# Design review of a minibinder against 4-oxalocrotonate tautomerase

The starting design is a 92-residue, three-helix minibinder that rests two helices and a loop against 4-oxalocrotonate tautomerase from Marinomonas mediterranea. Every structure here is modeled and every binding outcome is predicted from that model, with nothing measured.

Target sequence: MPLVRIYVDQTRSDAETASLSNTLQECLVSDFNVPRDDQFHIIHKLDRTQRTINTSYAMPKGKQRSNDWILIEITGGKPRLKEMKARFYKVAATKISVALNIDPADIMFVLSHNHIEDWSFSHGDIATLPKEA

Starting design: NEALYEFVKEQHEDLEKMLEDAEEIEENNAYEELELDEDYEAELADPAKTEAGRAAIADQKRIMLEPLMKSLRQDIEDLKAIMEKMEREANQ

Computed backbone of the complex, before any changes:
Amino acid sequence: MPLVRIYVDQTRSDAETASLSNTLQECLVSDFNVPRDDQFHIIHKLDRTQRTINTSYAMPKGKQRSNDWILIEITGGKPRLKEMKARFYKVAATKISVALNIDPADIMFVLSHNHIEDWSFSHGDIATLPKEA
Amino acid sequence: NEALYEFVKEQHEDLEKMLEDAEEIEENNAYEELELDEDYEAELADPAKTEAGRAAIADQKRIMLEPLMKSLRQDIEDLKAIMEKMEREANQ
């Protein structure tokens, strides 16, 4: 159910963005109980004219974002515990930064949610819970 | 390298604390300490449904706690394995 948008600097290779997408999916599977086949990730490679970022806003003392800044935007289909989200950010930032050798200062998450009925996966059908045939 | 290792170590320590807090909540049946979306909780706390609404919220939090702890235990092991691998590579 989650729709994911991943925004990276234009210098990132296709291999790097694929690794990022797959690492993120593993975290969604393990920490949010997302089915493994429920992977809908859109990769945006941005040049510097397509973004404006602040290097220090809401950063821990002595740490800054760089031009390698990554935004991960996730729209989920249901509300989740704050504790589940807090854990997810820590785990995902860790696994992504290790897998791609990226400074975690450059990894930013925005998570939002709607409801199952706000989704239509195909054919104009409203998304629902599975039913007996 | 060293800065990334320290970051991983900090996240691992934070996850251990989160698991300890979750275990204490479970042991004491203190499920109301878990936070579900504030706007969602506000809707369920409608004065006309106050007692039933609180029971429903508490029950949802109770049901969510076990999967959270299960995946937390796995996450803790994963980060420990990452740290151990990084330590071996630094010693080469």
């Amino acid at each position: 159910m989650p729709l994911v948008r991943i925004y990276v600097d234009q210098t990132r290779s296709d291999a790097e963005t694929a690794s990022l997408s797959n690492t993120l999916q593993e975290c969604l599977v393990s920490d949010f109980n997302v089915p493994r086949d429920d992977q809908f990730h859109i990769i945006h490679k941005l040049d510097r004219t397509q973004r404006t970022i602040n290097t220090s806003y809401a950063m821990p003392k002595g740490k800054q974002r760089s031009n390698d800044w990554i935004l991960i935007e996730i729209t989920g289909g249901k509300p989740r515990l704050k504790e589940m989200k807090a854990r997810f950010y820590k785990v995902a930032a860790t696994k992504i930064s290790v897998a791609l050798n990226i400074d975690p200062a450059d990894i930013m998450f925005v998570l939002s949610h709607n409801h199952i009925e706000d989704w239509s996966f195909s054919h104009g059908d409203i998304a629902t819970l599975p039913k007996e045939a | 390298n060293e800065a990334l290792y320290e970051f991983v170590k900090e996240q691992h320590e934070d996850l251990e604390k989160m698991l300890e807090d979750a275990e204490e909540i479970e042991e004491n049946n203190a499920y109301e300490e878990l936070e579900l979306d504030e706007d969602y909780e506000a809707e369920l706390a409608d004065p006309a449904k106050t007692e039933a609404g609180r029971a429903a919220i508490a029950d949802q939090k109770r049901i969510m706690l076990e999967p959270l702890m299960k995946s937390l235990r796995q996450d803790i092991e994963d980060l420990k394995a990452i740290m151990e691998k990084m330590e071996r590579e630094a010693n080469q």

Binder helix 1 lays L4, F7, V8, L15 and M18 along the target helix spanning A86 to V98, and its D14 pairs with target K90. Helix 3 runs alongside, with salt bridges from D75 and D78 to target R87 and K95. The binder loop from L34 to D37 meets target P79 through E83 and H113.

Each trial mutates the baseline, meaning the best design so far. All mutations are in the binder.

Trial 1. E27A+D75S+K80E alters one interface residue, D75, which pairs with target R87 and touches V91 but lies near the like-charged target D31. The variant ranks about level with the baseline and is not kept. S75 hydrogen-bonds to target R87, and binder D37 gains bonds to target R80 and K85. These gains and the relief from repulsion may offset the lost salt bridge.

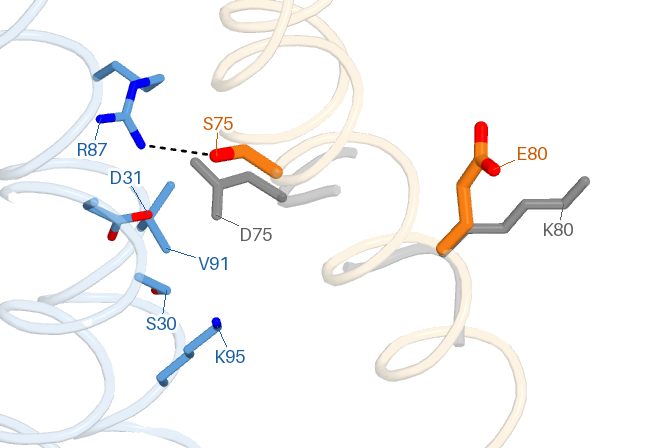
D75S and K80E with target D31, R87 and V91, showing old side chains in gray, new ones in orange and target residues in blue. In every panel, a dashed line is a polar contact in that particular model; the discussion ignores those that don't recur across predictions.

Trial 2. Q11L+D75N+L79F replaces a glutamine that grazes target K90 and T94, the aspartate paired with target R87, and a leucine resting on target T94. Predicted affinity is much lower. L11 and F79 contact the target helix more fully and N75 hydrogen-bonds to target D31 and R87, but binder F7, D14 and L15 each lose some packing. The new side chains may displace helix 1, and the missing charge could add to the cost.

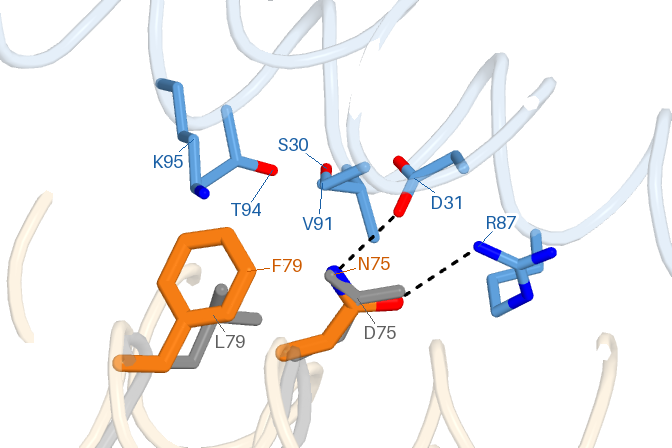
D75N and L79F beside target D31, R87, V91, T94 and K95.

Trial 3. In F7Y+E38K+D59E, only F7 starts at the interface, against target A93, T94 and P104. The design ranks better and becomes the baseline. Y7 keeps the contacts with target T94 and P104, while K38 and E59 stay clear. No new contact explains the gain, which could come from a more polar ring or from the changed surface charge.

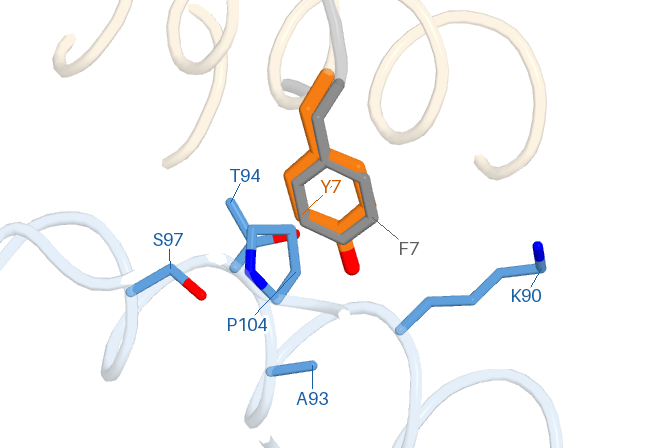
F7Y among target A93, T94 and P104.

Trial 4. I25T+K38P+D75S changes two residues off the interface along with the salt-bridge partner of target R87. Computed binding goes down sharply. S75 now only brushes the target, and the binder loop loses contact with target E83 while drawing closer to R80. Since trial 1 tolerates D75S, suspicion falls on proline reshaping the start of helix 2, or on threonine weakening helix 1.

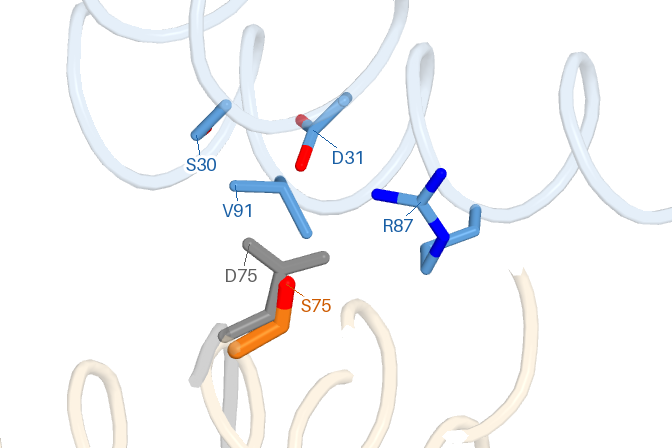
D75S near target D31, R87 and V91.

Trial 5. Y7Q+E33S+K61L removes the ring lying against target T94 and P104, plus two side chains that skim target E83 and L81. It ranks far worse, and the model cannot place the binder reliably. Loss of the aromatic contact is a plausible cause, but there are no dependable contacts to check this against.

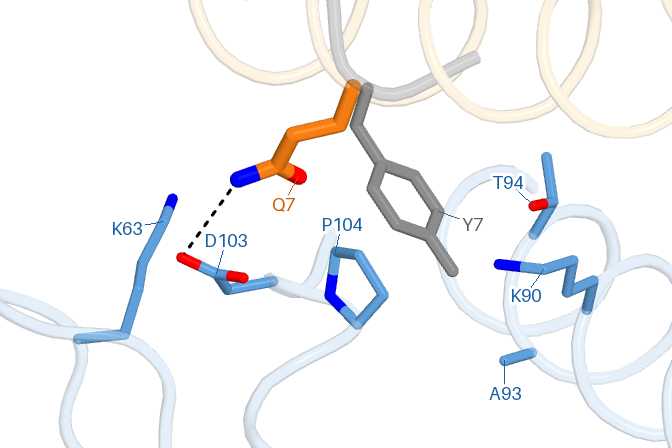
Y7Q with target A93, T94 and P104.

Trial 6. E35S+S71R+L79F alters a salt bridge to target K82, a hydrogen bond to target R87 and a nonpolar contact with target T94. The combination is expected to hurt badly. S35 retains the backbone bonds without the charge pair, R71 reaches target S30, D31 and N33, and F79 adds target V91. As in trial 2, binder L15 slips off target K90, hinting that phenylalanine at 79 crowds the helices.

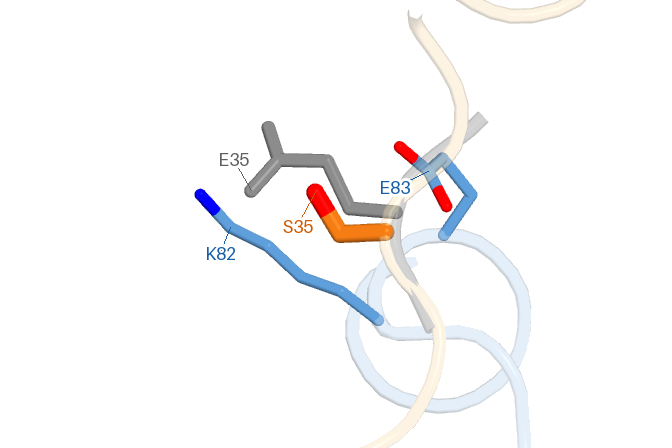
E35S next to target K82 and E83.

Trial 7. E26R+N29G+P47E involves no residue in lasting contact with the target. Predicted affinity is higher, and all three mutations join the baseline. The new side chains also stay off the target, yet binder D37 gains a backbone hydrogen bond with target R80 and a salt bridge to K85, and binder E43 bonds to target H115. Binder E35 loses both its bond to target E83 and the repulsion there. The effect is probably indirect, perhaps because flexible glycine or removal of the proline lets the loop and helix 2 settle differently.

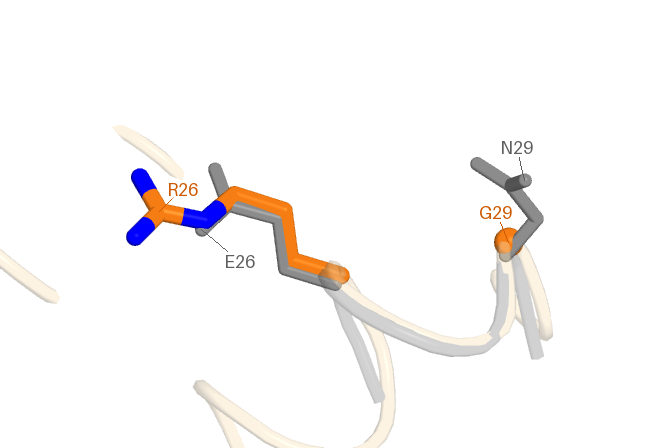
E26R and N29G, with no target residue near enough to draw.

Trial 8. L15D+L34Q+S71M replaces the leucine covering target R87 and V91, the leucine on target L81, and the serine bonded to target R87. The result ranks far worse, with no trustworthy bound arrangement. Polar groups at two nonpolar contacts are the likely problem, particularly as aspartate is costly to bury, though M71 may contribute.

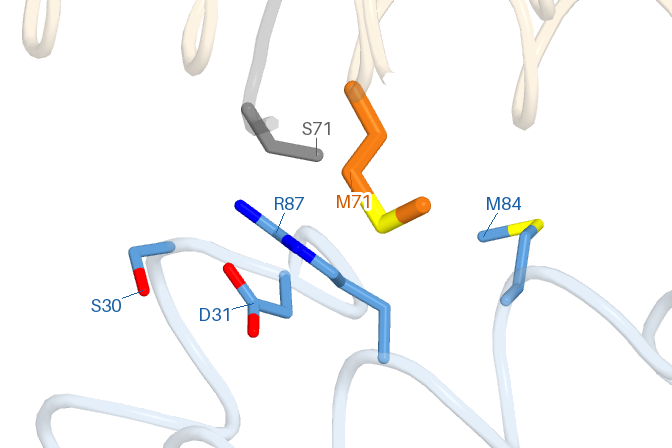
S71M amid target S30, D31, M84 and R87.

Trial 9. Y40H+L68V+D78I acts on residues that meet, respectively, target P79, target E83 and M84, and target K95. Computed binding goes down by a wide margin. H40 adds target H113, but V68 reaches only M84, and I78 touches K95 with no salt bridge. Binder S71 also switches from target R87 to S30. Thinner packing and the lost charge pair probably outweigh the additions.

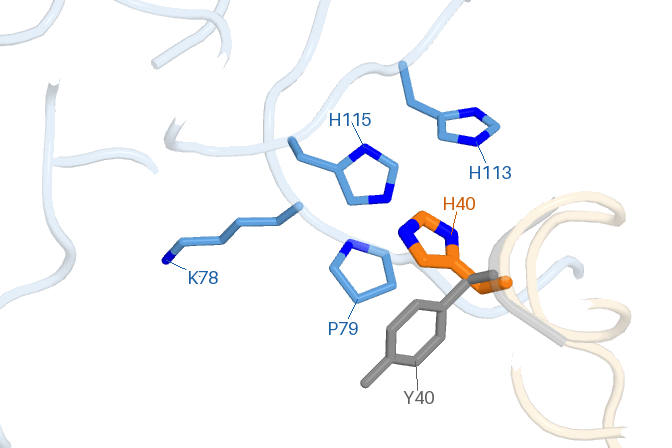
Y40H near target P79, H113 and H115.

Trial 10. L4Y+L68K+D78T changes the leucine on target S97 and V98, the leucine on target E83 and M84, and the partner of target K95. Predicted affinity is far lower. Y4 shifts to the target stretch from N101 to P104 and bonds to its backbone, K68 stays beside target M84, and T78 scarcely reaches K95. The new hydrogen bonds apparently cannot repay the lost helix contacts and salt bridge.

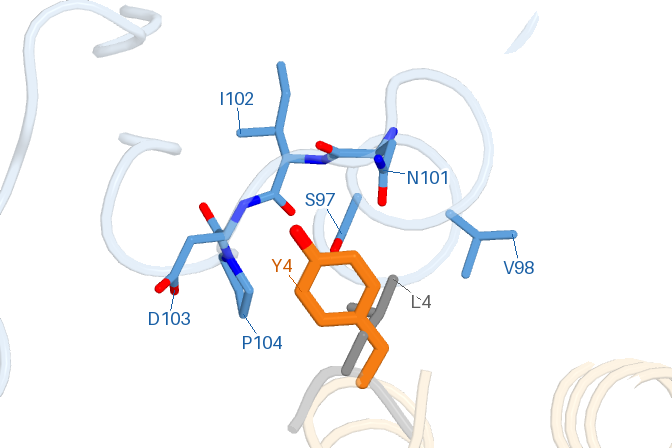
L4Y alongside target S97, V98 and N101 through P104.

Trial 11. In E33H+D37N+L72A, E33 grazes target E83, L72 leans on target R87, and D37 bonds to target R80 and K85 while touching P79 and H113. This variant ranks much worse. N37 hydrogen-bonds to target R80 and H113, but the salt bridge and the backbone-to-backbone bond are gone. A72 still touches target R87. The looser loop attachment may be responsible, as may the smaller side chain at 72.

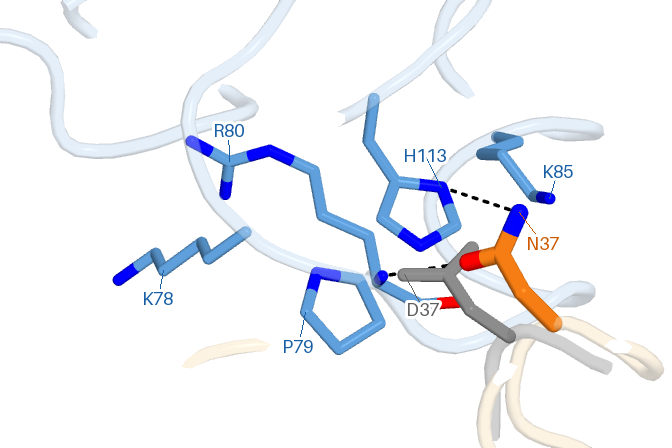
D37N with target P79, R80, K85 and H113.

Trial 12. L34A+D37E+L79M exchanges the leucines on target L81 and T94 and lengthens the aspartate bonded to target R80 and K85. Computed binding goes down steeply. E37 preserves the backbone pairing and salt bridge, and M79 touches target T94 and K95, but A34 leaves the target. Losing the contact with L81 is the most visible candidate, although the two longer side chains may also fit less well.

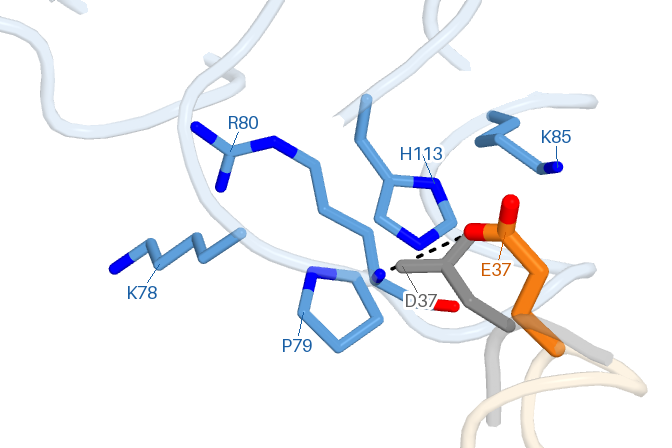
D37E beside target P79, R80, K85 and H113.

Trial 13. E24A+K38E+A42E redistributes charge at positions that make no sustained target contact. Predicted affinity is essentially unchanged, so the baseline stands. E38 just skims target K82, and binder M18, L36 and D37 each shed some packing. Restoring glutamate at 38 without a net penalty suggests that lysine is not essential there, though the accompanying mutations could mask its effect.

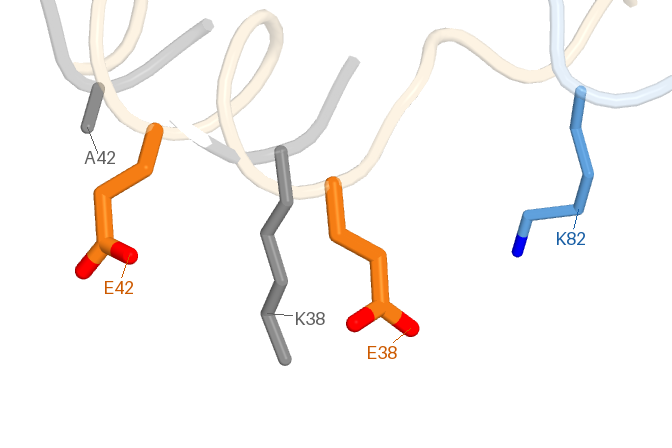
K38E and A42E with target K82.

Trial 14. I25T+G29E+D75S combines two positions away from the target with the aspartate that pairs with target R87. It ranks worse. S75 makes only glancing contact, and binder S71 touches R87 without its hydrogen bond. Both trials that join I25T to D75S show this faint serine contact and a lower rank, so I25 may support the fold. Losing G29 could matter too.

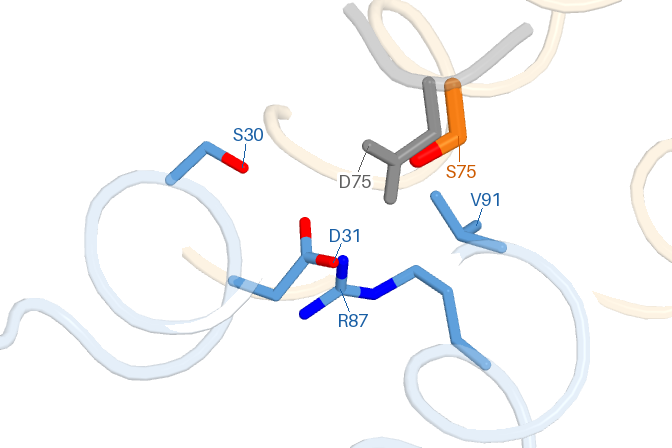
D75S facing target S30, D31, R87 and V91.

Trial 15. L34E+L68D+L79F replaces three leucines that lie against target L81, target E83 and M84, and target T94. Together they are expected to hurt greatly. E34 leaves the surface, D68 trades its packing for a salt bridge to target R87, and F79 spreads onto target V91 and K95. Binder E35 also loses its hold on target K82. A new charge pair seems a poor substitute for nonpolar cover and a seated loop.

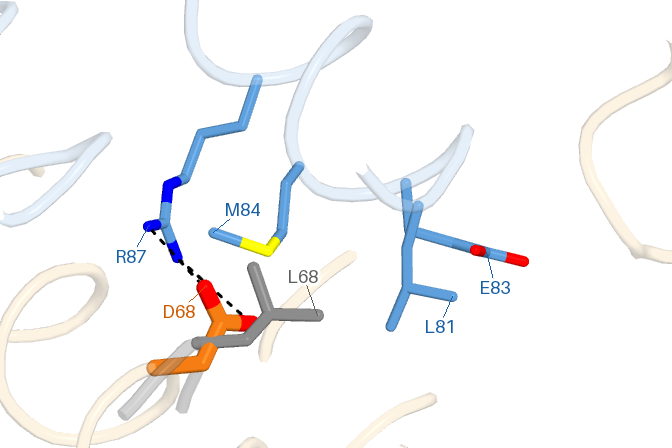
L68D among target L81, E83, M84 and R87.

Trial 16. E35V+D37F+L79H swaps out the acids paired with target K82 and K85 and the leucine on target T94. Computed binding goes down. V35 keeps its backbone bond to K82 and H79 hydrogen-bonds to T94, but F37 touches only target H113, and binder helix 2 lets go of target P79 and H115. Loss of the loop's salt bridges and its bonds to target R80 is a likely reason.

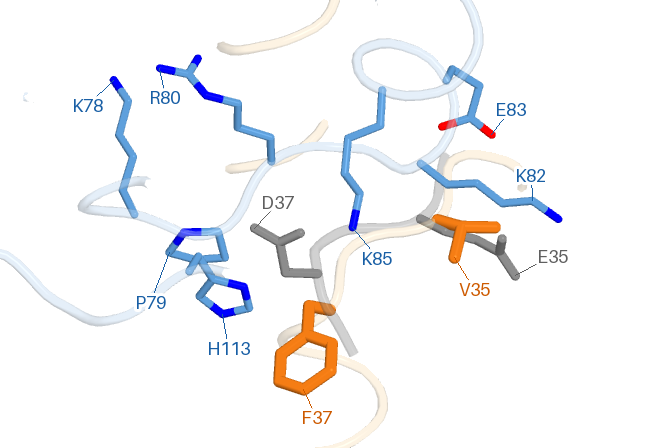
E35V and D37F near target R80, K82, K85 and H113.

The best design overall comes from trial 7 and ranks far better than the start. It carries F7Y+E38K+D59E from trial 3 together with E26R+N29G+P47E.

Final design: NEALYEYVKEQHEDLEKMLEDAEEIRENGAYEELELDKDYEAELADEAKTEAGRAAIAEQKRIMLEPLMKSLRQDIEDLKAIMEKMEREANQ

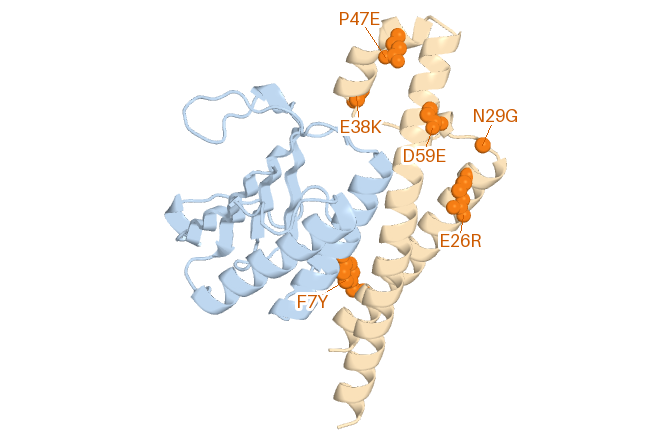
The final complex, with the target in pale blue, the binder in pale orange and side chains that differ from the start as orange spheres.

The predictions favor a binder that keeps nonpolar cover along the target helix from A86 to V98, supplied by L4, V8, L15, M18, L72, L79 and I82. They also favor an aromatic ring at binder position 7 against target T94 and P104, and leucines at 34 and 68 over target L81 and M84. Every trial replacing L34, L68 or L79 ranks worse, although always in company with other mutations, so no individual cost is established.

Around this surface, the models prefer acids facing the target's basic residues: binder D14 to target K90, E35 to K82, D37 to K85, D75 to R87 and D78 to K95. D75 appears negotiable in one setting. The favored loop also bonds through its backbone to target R80 and K82, while a small serine at binder position 71 bonds to target R87.

The predictions argue against polar or shortened replacements for the interface leucines, extra bulk at 71 or 79, and neutralizing the loop acids, even where new contacts appear. I25T and proline at 38 are also suspect. The predicted gains come from sets of mutations that preserve the interface chemistry and mostly change the residues outside it.